# Reading a Helical Groove: a Nanobody against a SWIM-Type Domain Protein

Helical surfaces pose an awkward chemical problem. They offer small greasy patches that reward close packing, but these are ringed by charged and polar side chains that punish a careless fit. A binder has to fill the first without leaving the second unsatisfied.

The target here is a SWIM-type domain-containing protein from the fungal family Mortierellaceae, and the sequence shown may be only one domain of it. The binder is a nanobody, a single antibody domain that makes contact mainly through three variable loops, CDR1 to CDR3, carried on a framework. Nothing described here was made or tested in a laboratory; structures and binding effects alike are computed.

Target sequence: MSQPHLPYTPRAVDALQALLNSVAEAGEFTDDYIMVLTTLCGQFGDLENTVVMGALRLLDMSDSVEKITAERSRRYLYKVRDIEMENMFYVCRPSQRYCSCGKFLQVLSSDAIVCEHVLAAQLTGALGALKESVVSDKDFLEHS

Starting nanobody: EVQLVESGGGLVQAGGSLRLSCVASGISLSGTLAAWYRQPPGNERDWVATIYGKLPLYADSVKGRFTVSRDNAKNTLYLQMNSLEPEDTATYYCWDNGNKIWGQGTLVTVSS

Structure prediction before any mutation:
Amino acid sequence: MSQPHLPYTPRAVDALQALLNSVAEAGEFTDDYIMVLTTLCGQFGDLENTVVMGALRLLDMSDSVEKITAERSRRYLYKVRDIEMENMFYVCRPSQRYCSCGKFLQVLSSDAIVCEHVLAAQLTGALGALKESVVSDKDFLEHS
Amino acid sequence: EVQLVESGGGLVQAGGSLRLSCVASGISLSGTLAAWYRQPPGNERDWVATIYGKLPLYADSVKGRFTVSRDNAKNTLYLQMNSLEPEDTATYYCWDNGNKIWGQGTLVTVSS
Repeated sequence: MSQPHLPYTPRAVDALQALLNSVAEAGEFTDDYIMVLTTLCGQFGDLENTVVMGALRLLDMSDSVEKITAERSRRYLYKVRDIEMENMFYVCRPSQRYCSCGKFLQVLSSDAIVCEHVLAAQLTGALGALKESVVSDKDFLEHS
Repeated sequence: EVQLVESGGGLVQAGGSLRLSCVASGISLSGTLAAWYRQPPGNERDWVATIYGKLPLYADSVKGRFTVSRDNAKNTLYLQMNSLEPEDTATYYCWDNGNKIWGQGTLVTVSS
């Protein structure tokens, strides 16, 4: 018998994606969305809300998240700024549950949340607020 | 005593409709995140819908067919299920995140 008093983590990815889709449809990130996001993240490993708060701080920063696309290959990645160190950036690939900050190594396969950088990229994308750059394939390798 | 009690389940033909109710006692559903989950026979419990304030969220498999709502005066969470399919057959559970409690479940059987 499955655990009746906790939601299953594989379905947490569905709930988070539904939240992101709803934010995208609304075009805004209201207090109700913040409360639901915080609750979902807590259910899935962010018990002290550190990942959510980090992502929200990144959303408040201008140009904190950039999507970089290679012109010919159409590969892409996200560059996400460090909250504290102005010239420090992380390479994020949300579909691969990867971030160069290294926190993905501690993430259980059942968790919906990787780190504040991946979450910030997902939220910024849902809001339509990504800074987007198209670079040569050679230059893309330098961002990797 | 704090509890959630689901009702409204039953046997229905494919294409039919049911409305499930979850009545809370000993707690208030107002201002909390509440949700519906379902457990198909022999499978794990799946998320169906969530409501917080006036914000509903739905699993892709039910979006457009199911509607979650809450009546704060009656302290009741609802799930209106339309265009039911045999794949919707499951025990449906109410969840209150504020108190971390489940209801006992109500069985929905959709026959083809």

Residues are numbered sequentially along each chain, not by an antibody scheme.

The site is built mostly from helices. Target A15, A18, L19, M35 and V36 supply the greasy surface, Y33 adds an aromatic ring, and D14, E25 and D32 bring negative charge. In the starting model, binder L33 in CDR1 packed against target V36 and T39. From CDR2, Y52 lay against D32, M35 and V36, L55 against D32 and Y33, and L57 against L19. Binder N97 in CDR3 hydrogen-bonded to target Q43. The framework helped too: W47 covered D14, A15 and A18, K63 formed a salt bridge with E25, E44 and R45 touched Y8, and W102 rested on L6 and P7. This was the first current lead.

## Step 1: L55Q

The change replaced a CDR2 leucine with glutamine, and the variant scored far below the current lead. L55 had packed against target D32 and Y33. With Q55 the model did not settle on a dependable binding arrangement, so no new contacts can be read. A likely reason is polarity: glutamine is about as long as leucine but gives up its greasy surface. L55 stayed.

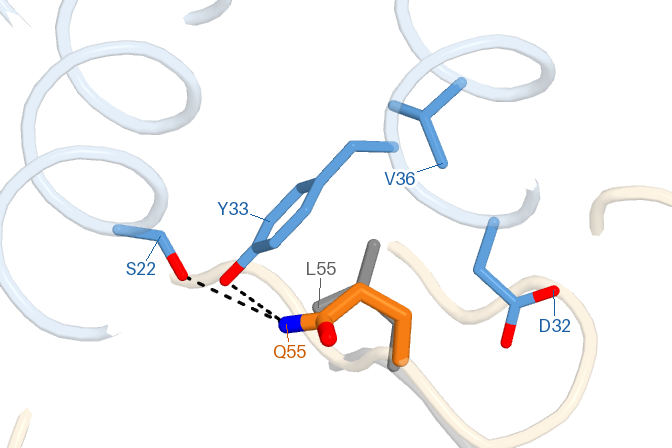
Close-up of L55Q near target S22, D32, Y33 and V36, with the old side chain gray, the new one orange and the target's residues blue. In every panel, a dashed line is a polar contact in that particular model; only those that persist from model to model count as bonds in the text.

## Step 2: L33I, L55Y, W95G

Three changes came together, two at contact positions and one in CDR3, and the variant is predicted to bind much more weakly. L33 had packed on target V36 and T39, L55 on D32 and Y33, while W95 made only slight contact with Q43. No trustworthy placement emerged for the new side chains. Since isoleucine, tyrosine and glycine arrived as a set, the loss cannot be assigned to any one of them. None was kept.

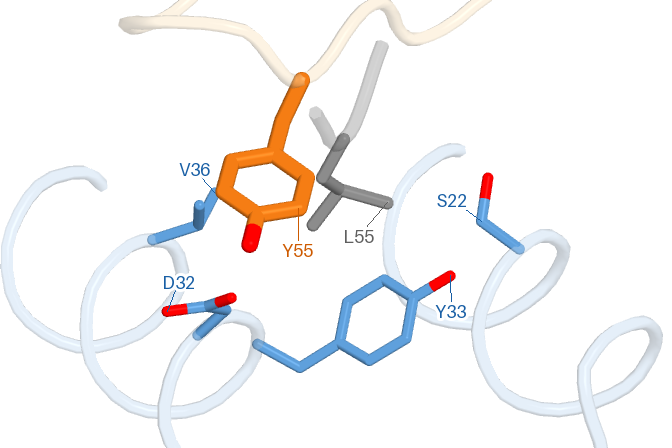
Close-up of L55Y, with target S22, D32, Y33 and V36 drawn.

## Step 3: L33T, L55R, L57F

This step altered all three contact leucines, and the result is expected to be a far weaker binder than the current lead. Before the change, L33 covered target V36 and T39, L55 met D32 and Y33, and L57 sat on L19. The variant's modelled position was too uncertain to show what replaced those contacts. Arginine might have been drawn to the negative charge of D32, but any such benefit did not rescue the combination. The lead was unchanged.

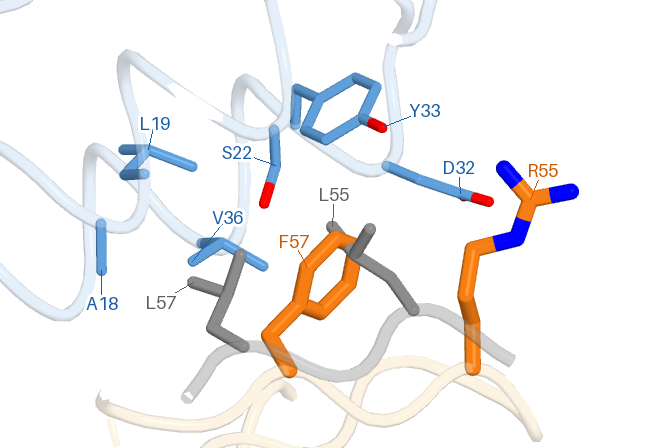
Close-up of L57F and L55R, with target A18, L19, S22, D32, Y33 and V36 drawn.

## Step 4: L29I

This CDR1 change swapped one greasy side chain for another of equal size, and the variant scored level with the current lead. Neither L29 nor I29 held a lasting contact with the target, which fits the flat result. Elsewhere, framework R45 no longer packed on target Y8, without visible cost to the prediction. With no gain to keep, L29 remained.

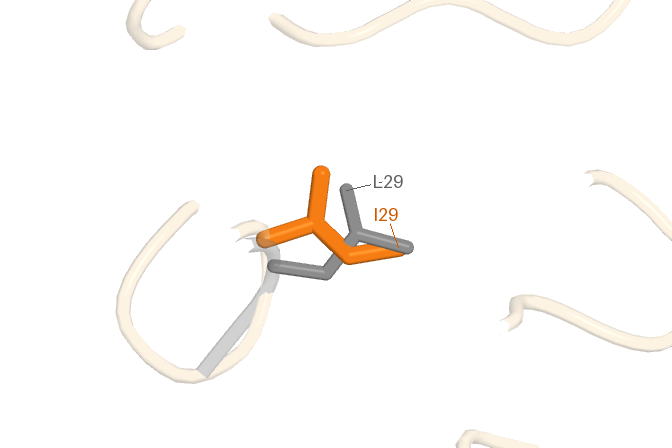
Close-up of L29I, where no target residue is close enough to be drawn.

## Step 5: L57I

Here a CDR2 leucine became isoleucine, and the variant is predicted to bind more weakly, though not drastically so. L57 had packed on target L19; I57 kept that contact and also reached A18. The contact list therefore does not explain the loss. Isoleucine has the same number of carbons but branches closer to the backbone, so a poorer fit is possible. L57 was retained.

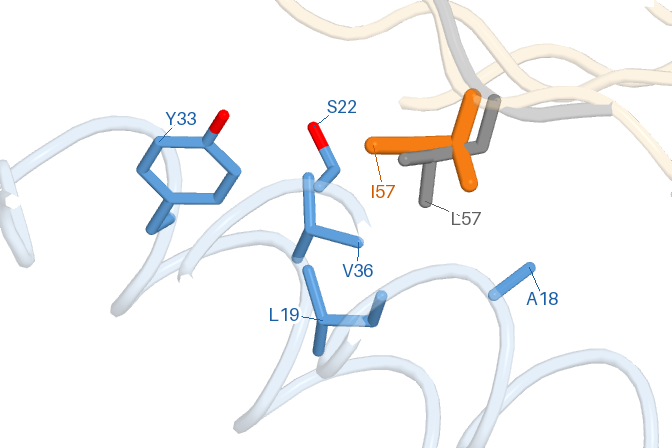
Close-up of L57I, with target A18, L19, S22, Y33 and V36 drawn.

## Step 6: Y52W

Replacing the CDR2 tyrosine with tryptophan gave a variant that scored far below the current lead. Y52 had lain across target D32, M35 and V36, an aromatic ring spanning greasy and charged neighbors. For W52 the model offered no reliable placement. Tryptophan is aromatic too, but bulkier, and the extra size may have been hard to accommodate. The tyrosine stayed in the lead.

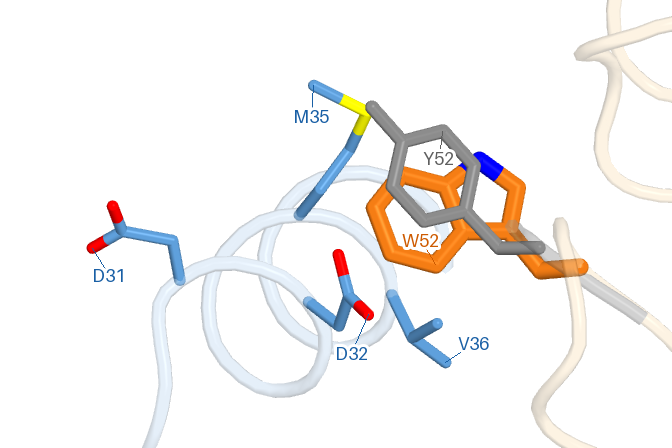
Close-up of Y52W, with target D31, D32, M35 and V36 drawn.

## Step 7: Y52D, K54L, L55R

Three neighboring CDR2 positions changed at once, and the variant is expected to be a much weaker binder. Y52 had packed on target D32, M35 and V36, and L55 on D32 and Y33, while K54 only grazed D32. The new side chains could not be placed with confidence. An aspartate facing a site that contains D32 risks repulsion between like charges, but the three changes were never separated. All were dropped.

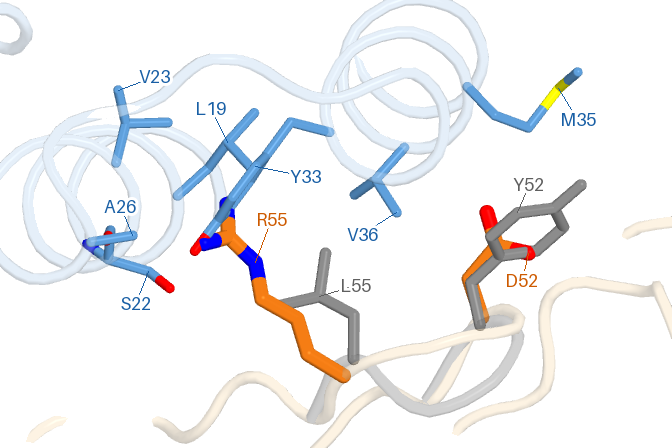
Close-up of Y52D and L55R, with the variant laid onto the earlier design's pose and target L19, S22, V23, A26, Y33, M35 and V36 drawn.

## Step 8: L57N

The change put asparagine where L57 had packed on target L19, and the variant is predicted to bind far more weakly. No dependable arrangement was found for N57. The probable reason is that asparagine is shorter and polar, a poor exchange for leucine beside a greasy residue. The current lead kept L57.

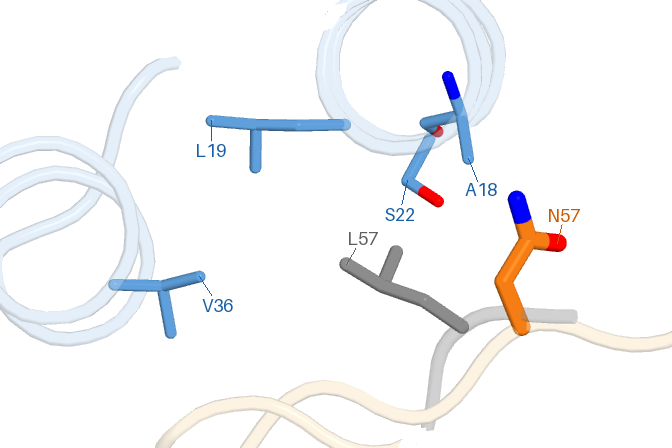
Close-up of L57N, with target A18, L19, S22 and V36 drawn.

## Step 9: P56I

This change replaced a CDR2 proline with isoleucine, and the variant scored above the current lead. Neither P56 nor I56 held a lasting contact with the target, so the gain does not come from a new touch at position 56. Instead the modelled pose shifted, and the neighboring L55 now packed on target V36. Proline restricts the backbone more than isoleucine does, so the loop may have been freer to settle. I56 was carried forward.

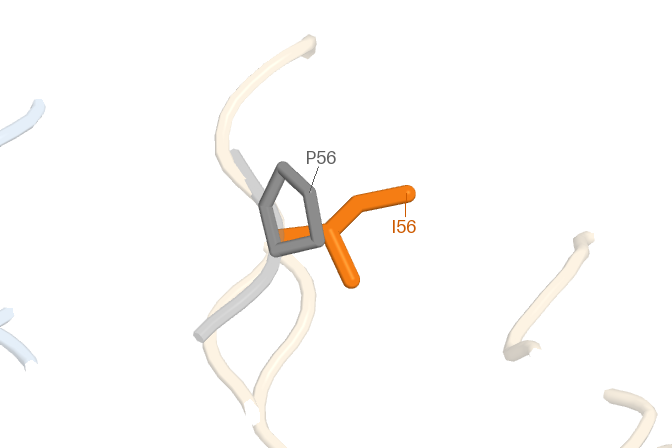
Close-up of P56I, where no target residue is close enough to be drawn.

## Step 10: Y52W, with I56 in place

The tyrosine-to-tryptophan change was tried again on the new lead, and once more the variant is expected to be a weaker binder, this time by a plainer, less severe margin. W52 kept the packing on target D32, M35 and V36 that Y52 had made, and added a hydrogen bond to D32. On contacts alone it should have done at least as well, so they do not account for the loss. Tryptophan's greater bulk remains a possible cause. Y52 stayed.

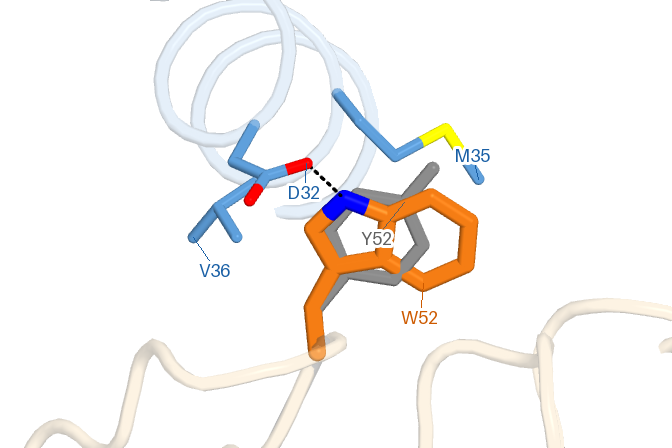
Close-up of Y52W, with target D32, M35 and V36 drawn.

## Step 11: Y52W, L57F, N97W

These three changes introduced larger aromatic side chains in CDR2 and CDR3, and the variant scored far below the current lead. Y52 had packed on target D32, M35 and V36, and L57 on L19. In this lead N97 both hydrogen-bonded to and packed on T39. The variant's pose was too uncertain to read. Y52W had already looked unfavorable by itself, but the shares owed to F57 and W97 cannot be separated. None of the three was adopted.

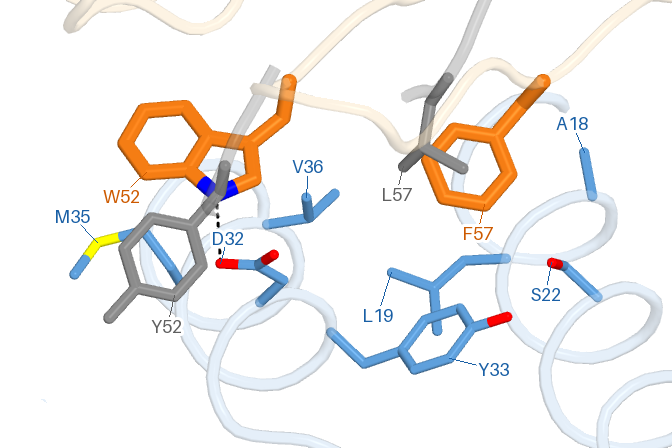
Close-up of L57F and Y52W, with target A18, L19, S22, D32, Y33, M35 and V36 drawn.

## Step 12: L55Y

Tyrosine was now tested alone at position 55, and the variant is predicted to bind much more weakly. In the current lead L55 packed on target Y33 and V36; Y55 gave no arrangement that could be trusted. Tyrosine is larger than leucine and carries a polar hydroxyl group, either of which may suit this spot poorly. L55 was left in place.

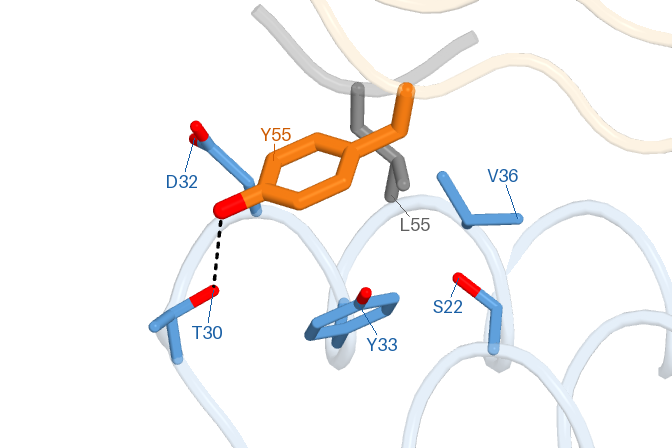
Close-up of L55Y, with target S22, T30, D32, Y33 and V36 drawn.

## Step 13: L33F, Y52R, L57A

Three contact residues changed together, and the outcome was a variant expected to be a far weaker binder. L33 had covered target V36 and T39, Y52 had covered D32, M35 and V36, and L57 had sat on L19. The model gave no firm position for their replacements. Alanine is much smaller than leucine and arginine lacks an aromatic ring, but the blame cannot be divided. The lead stood.

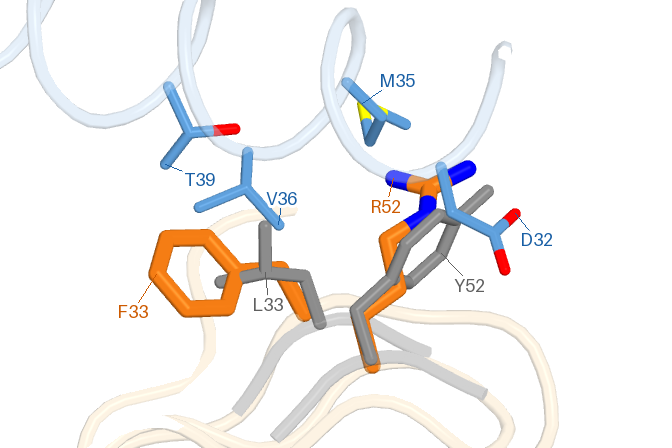
Close-up of Y52R and L33F, with the variant laid onto the earlier design's pose and target D32, M35, V36 and T39 drawn.

## Step 14: G53N

A CDR2 glycine became asparagine, and the variant is predicted to bind more tightly than the current lead. G53 had made no lasting contact. N53 hydrogen-bonded to target D32 and packed against it. The gain plausibly reflects a polar side chain meeting a charged residue where there had been none. N53 joined I56 in the lead.

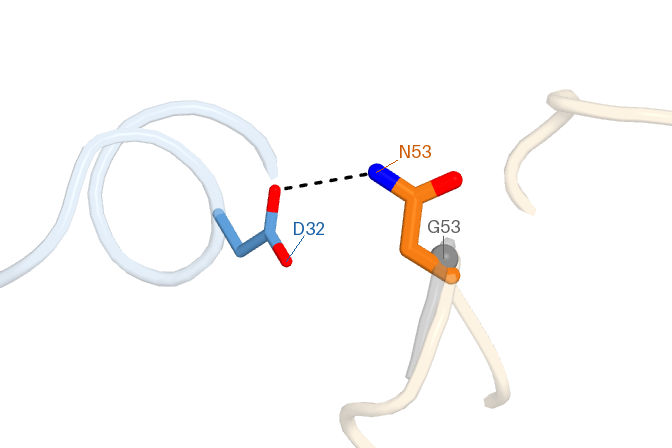
Close-up of G53N, with target D32 drawn.

## Step 15: S30E, L33V, A34L

Three CDR1 changes were made together, and the variant scored above the current lead. Positions 30 and 34 had no steady contact with the target before or after. L33 had packed on target V36 and T39, while the shorter V33 kept only T39. The contacts thus show a small loss and no matching gain, and they do not explain the improvement. No single change can be credited. All three were carried forward.

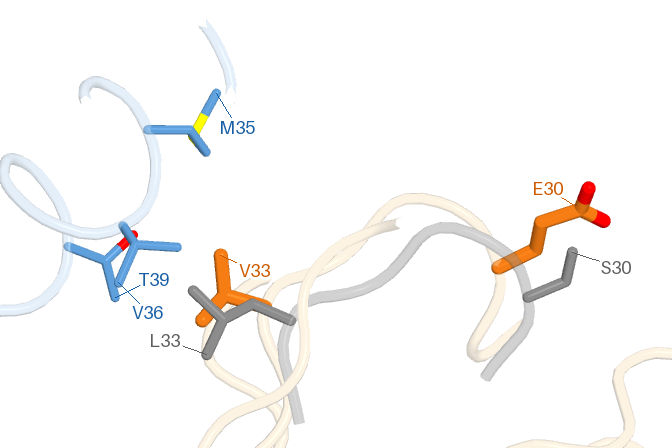
Close-up of L33V and S30E, with target M35, V36 and T39 drawn.

## Step 16: N99A

This CDR3 change trimmed asparagine to alanine, and the variant ranked about level with the current lead. Neither side chain held a steady contact with the target, so removing the polar group had little to disturb. N99 was kept.

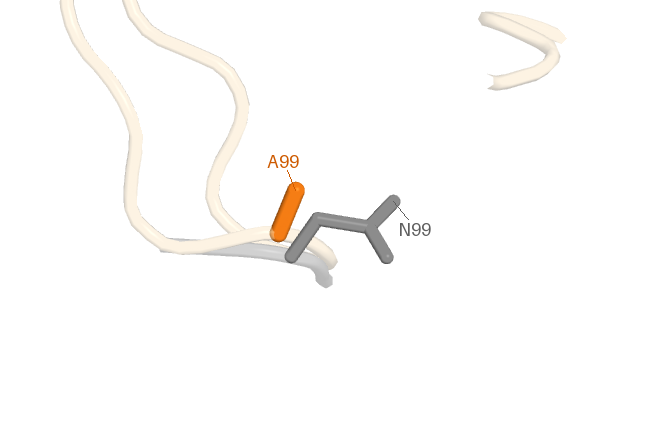
Close-up of N99A, where no target residue is close enough to be drawn.

## Step 17: L57T

Threonine took the place of L57, and the variant is expected to be a weaker binder, by a plain margin. In this lead L57 packed on both target A18 and L19; T57 held on to A18 only. Threonine is smaller and partly polar, which probably explains the lost greasy contact. L57 remained.

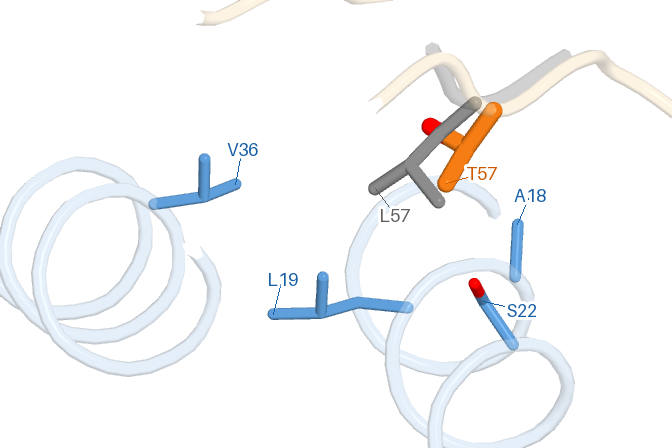
Close-up of L57T, with target A18, L19, S22 and V36 drawn.

## Step 18: L29I, with the later changes in place

The earlier CDR1 change was repeated on the newer lead, and again the variant scored about the same. Position 29 still had no steady contact with the target. Elsewhere, the side chain of N97 gained a hydrogen bond to the backbone of target T39, but this brought no clear predicted benefit. L29 stayed.

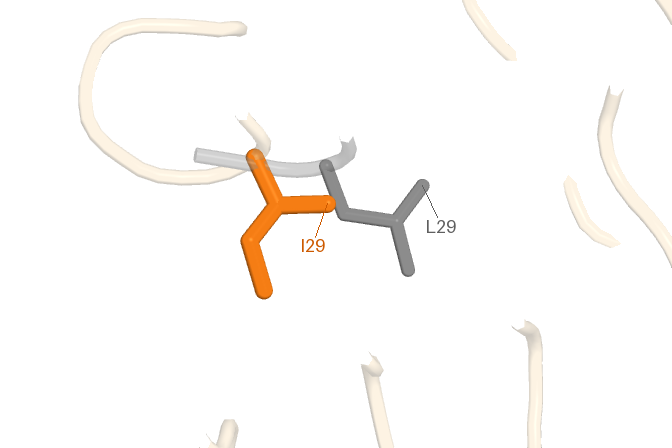
Close-up of L29I, where no target residue is close enough to be drawn.

## The final design

The best design was therefore the lead from step 15, which carries S30E, L33V, A34L, G53N and P56I. It is predicted to bind far more tightly than the starting nanobody, and its modelled interface is confident.

Final nanobody: EVQLVESGGGLVQAGGSLRLSCVASGISLEGTVLAWYRQPPGNERDWVATIYNKLILYADSVKGRFTVSRDNAKNTLYLQMNSLEPEDTATYYCWDNGNKIWGQGTLVTVSS

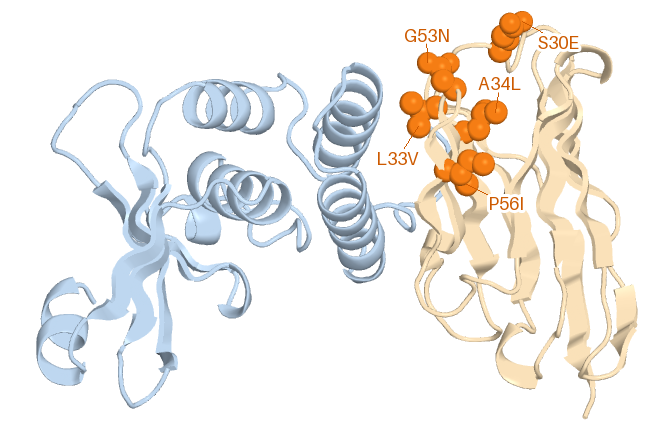
The whole final complex, with the target pale blue, the binder pale orange and the side chains that differ from the start shown as orange spheres.

## What this target wants from a binder

The predictions favor a CDR2 that fills the greasy groove and also answers the charge beside it. Position 55 calls for leucine, which in the final model packs on target D32, Y33 and V36; glutamine and tyrosine each failed alone, and arginine appeared only in losing combinations. Position 57 also favors leucine, set against A18 and L19. Asparagine was much worse there, and isoleucine and threonine were plainly worse, so even a modest change of shape or polarity seems costly.

At position 52, tyrosine over D32, M35 and V36 is the safest choice. Tryptophan lost on two backgrounds, even when it kept the contacts. Next to it, asparagine at 53 gives D32 a polar partner, while isoleucine at 56 appears to help indirectly, without touching the target.

CDR1 is less settled. Valine at 33 packs on T39 in the final design, but it arrived with E30 and L34, so its own value is unknown. Positions 29 and 99 tolerated the conservative or trimming changes tried.

Several supporting contacts were never tested by substitution: W47 on D14, A15 and A18, K63 in its salt bridge with E25, D46 paired with R11, and W102 on P7. They are sensible to preserve, though their importance is only inferred. N97 packs on T39, and its one replacement, tryptophan, came within a losing set.

What to avoid, on this evidence, is polarity at 55 and 57, extra bulk at 52 and 55, and the assumption that more contacts mean a better predicted binder.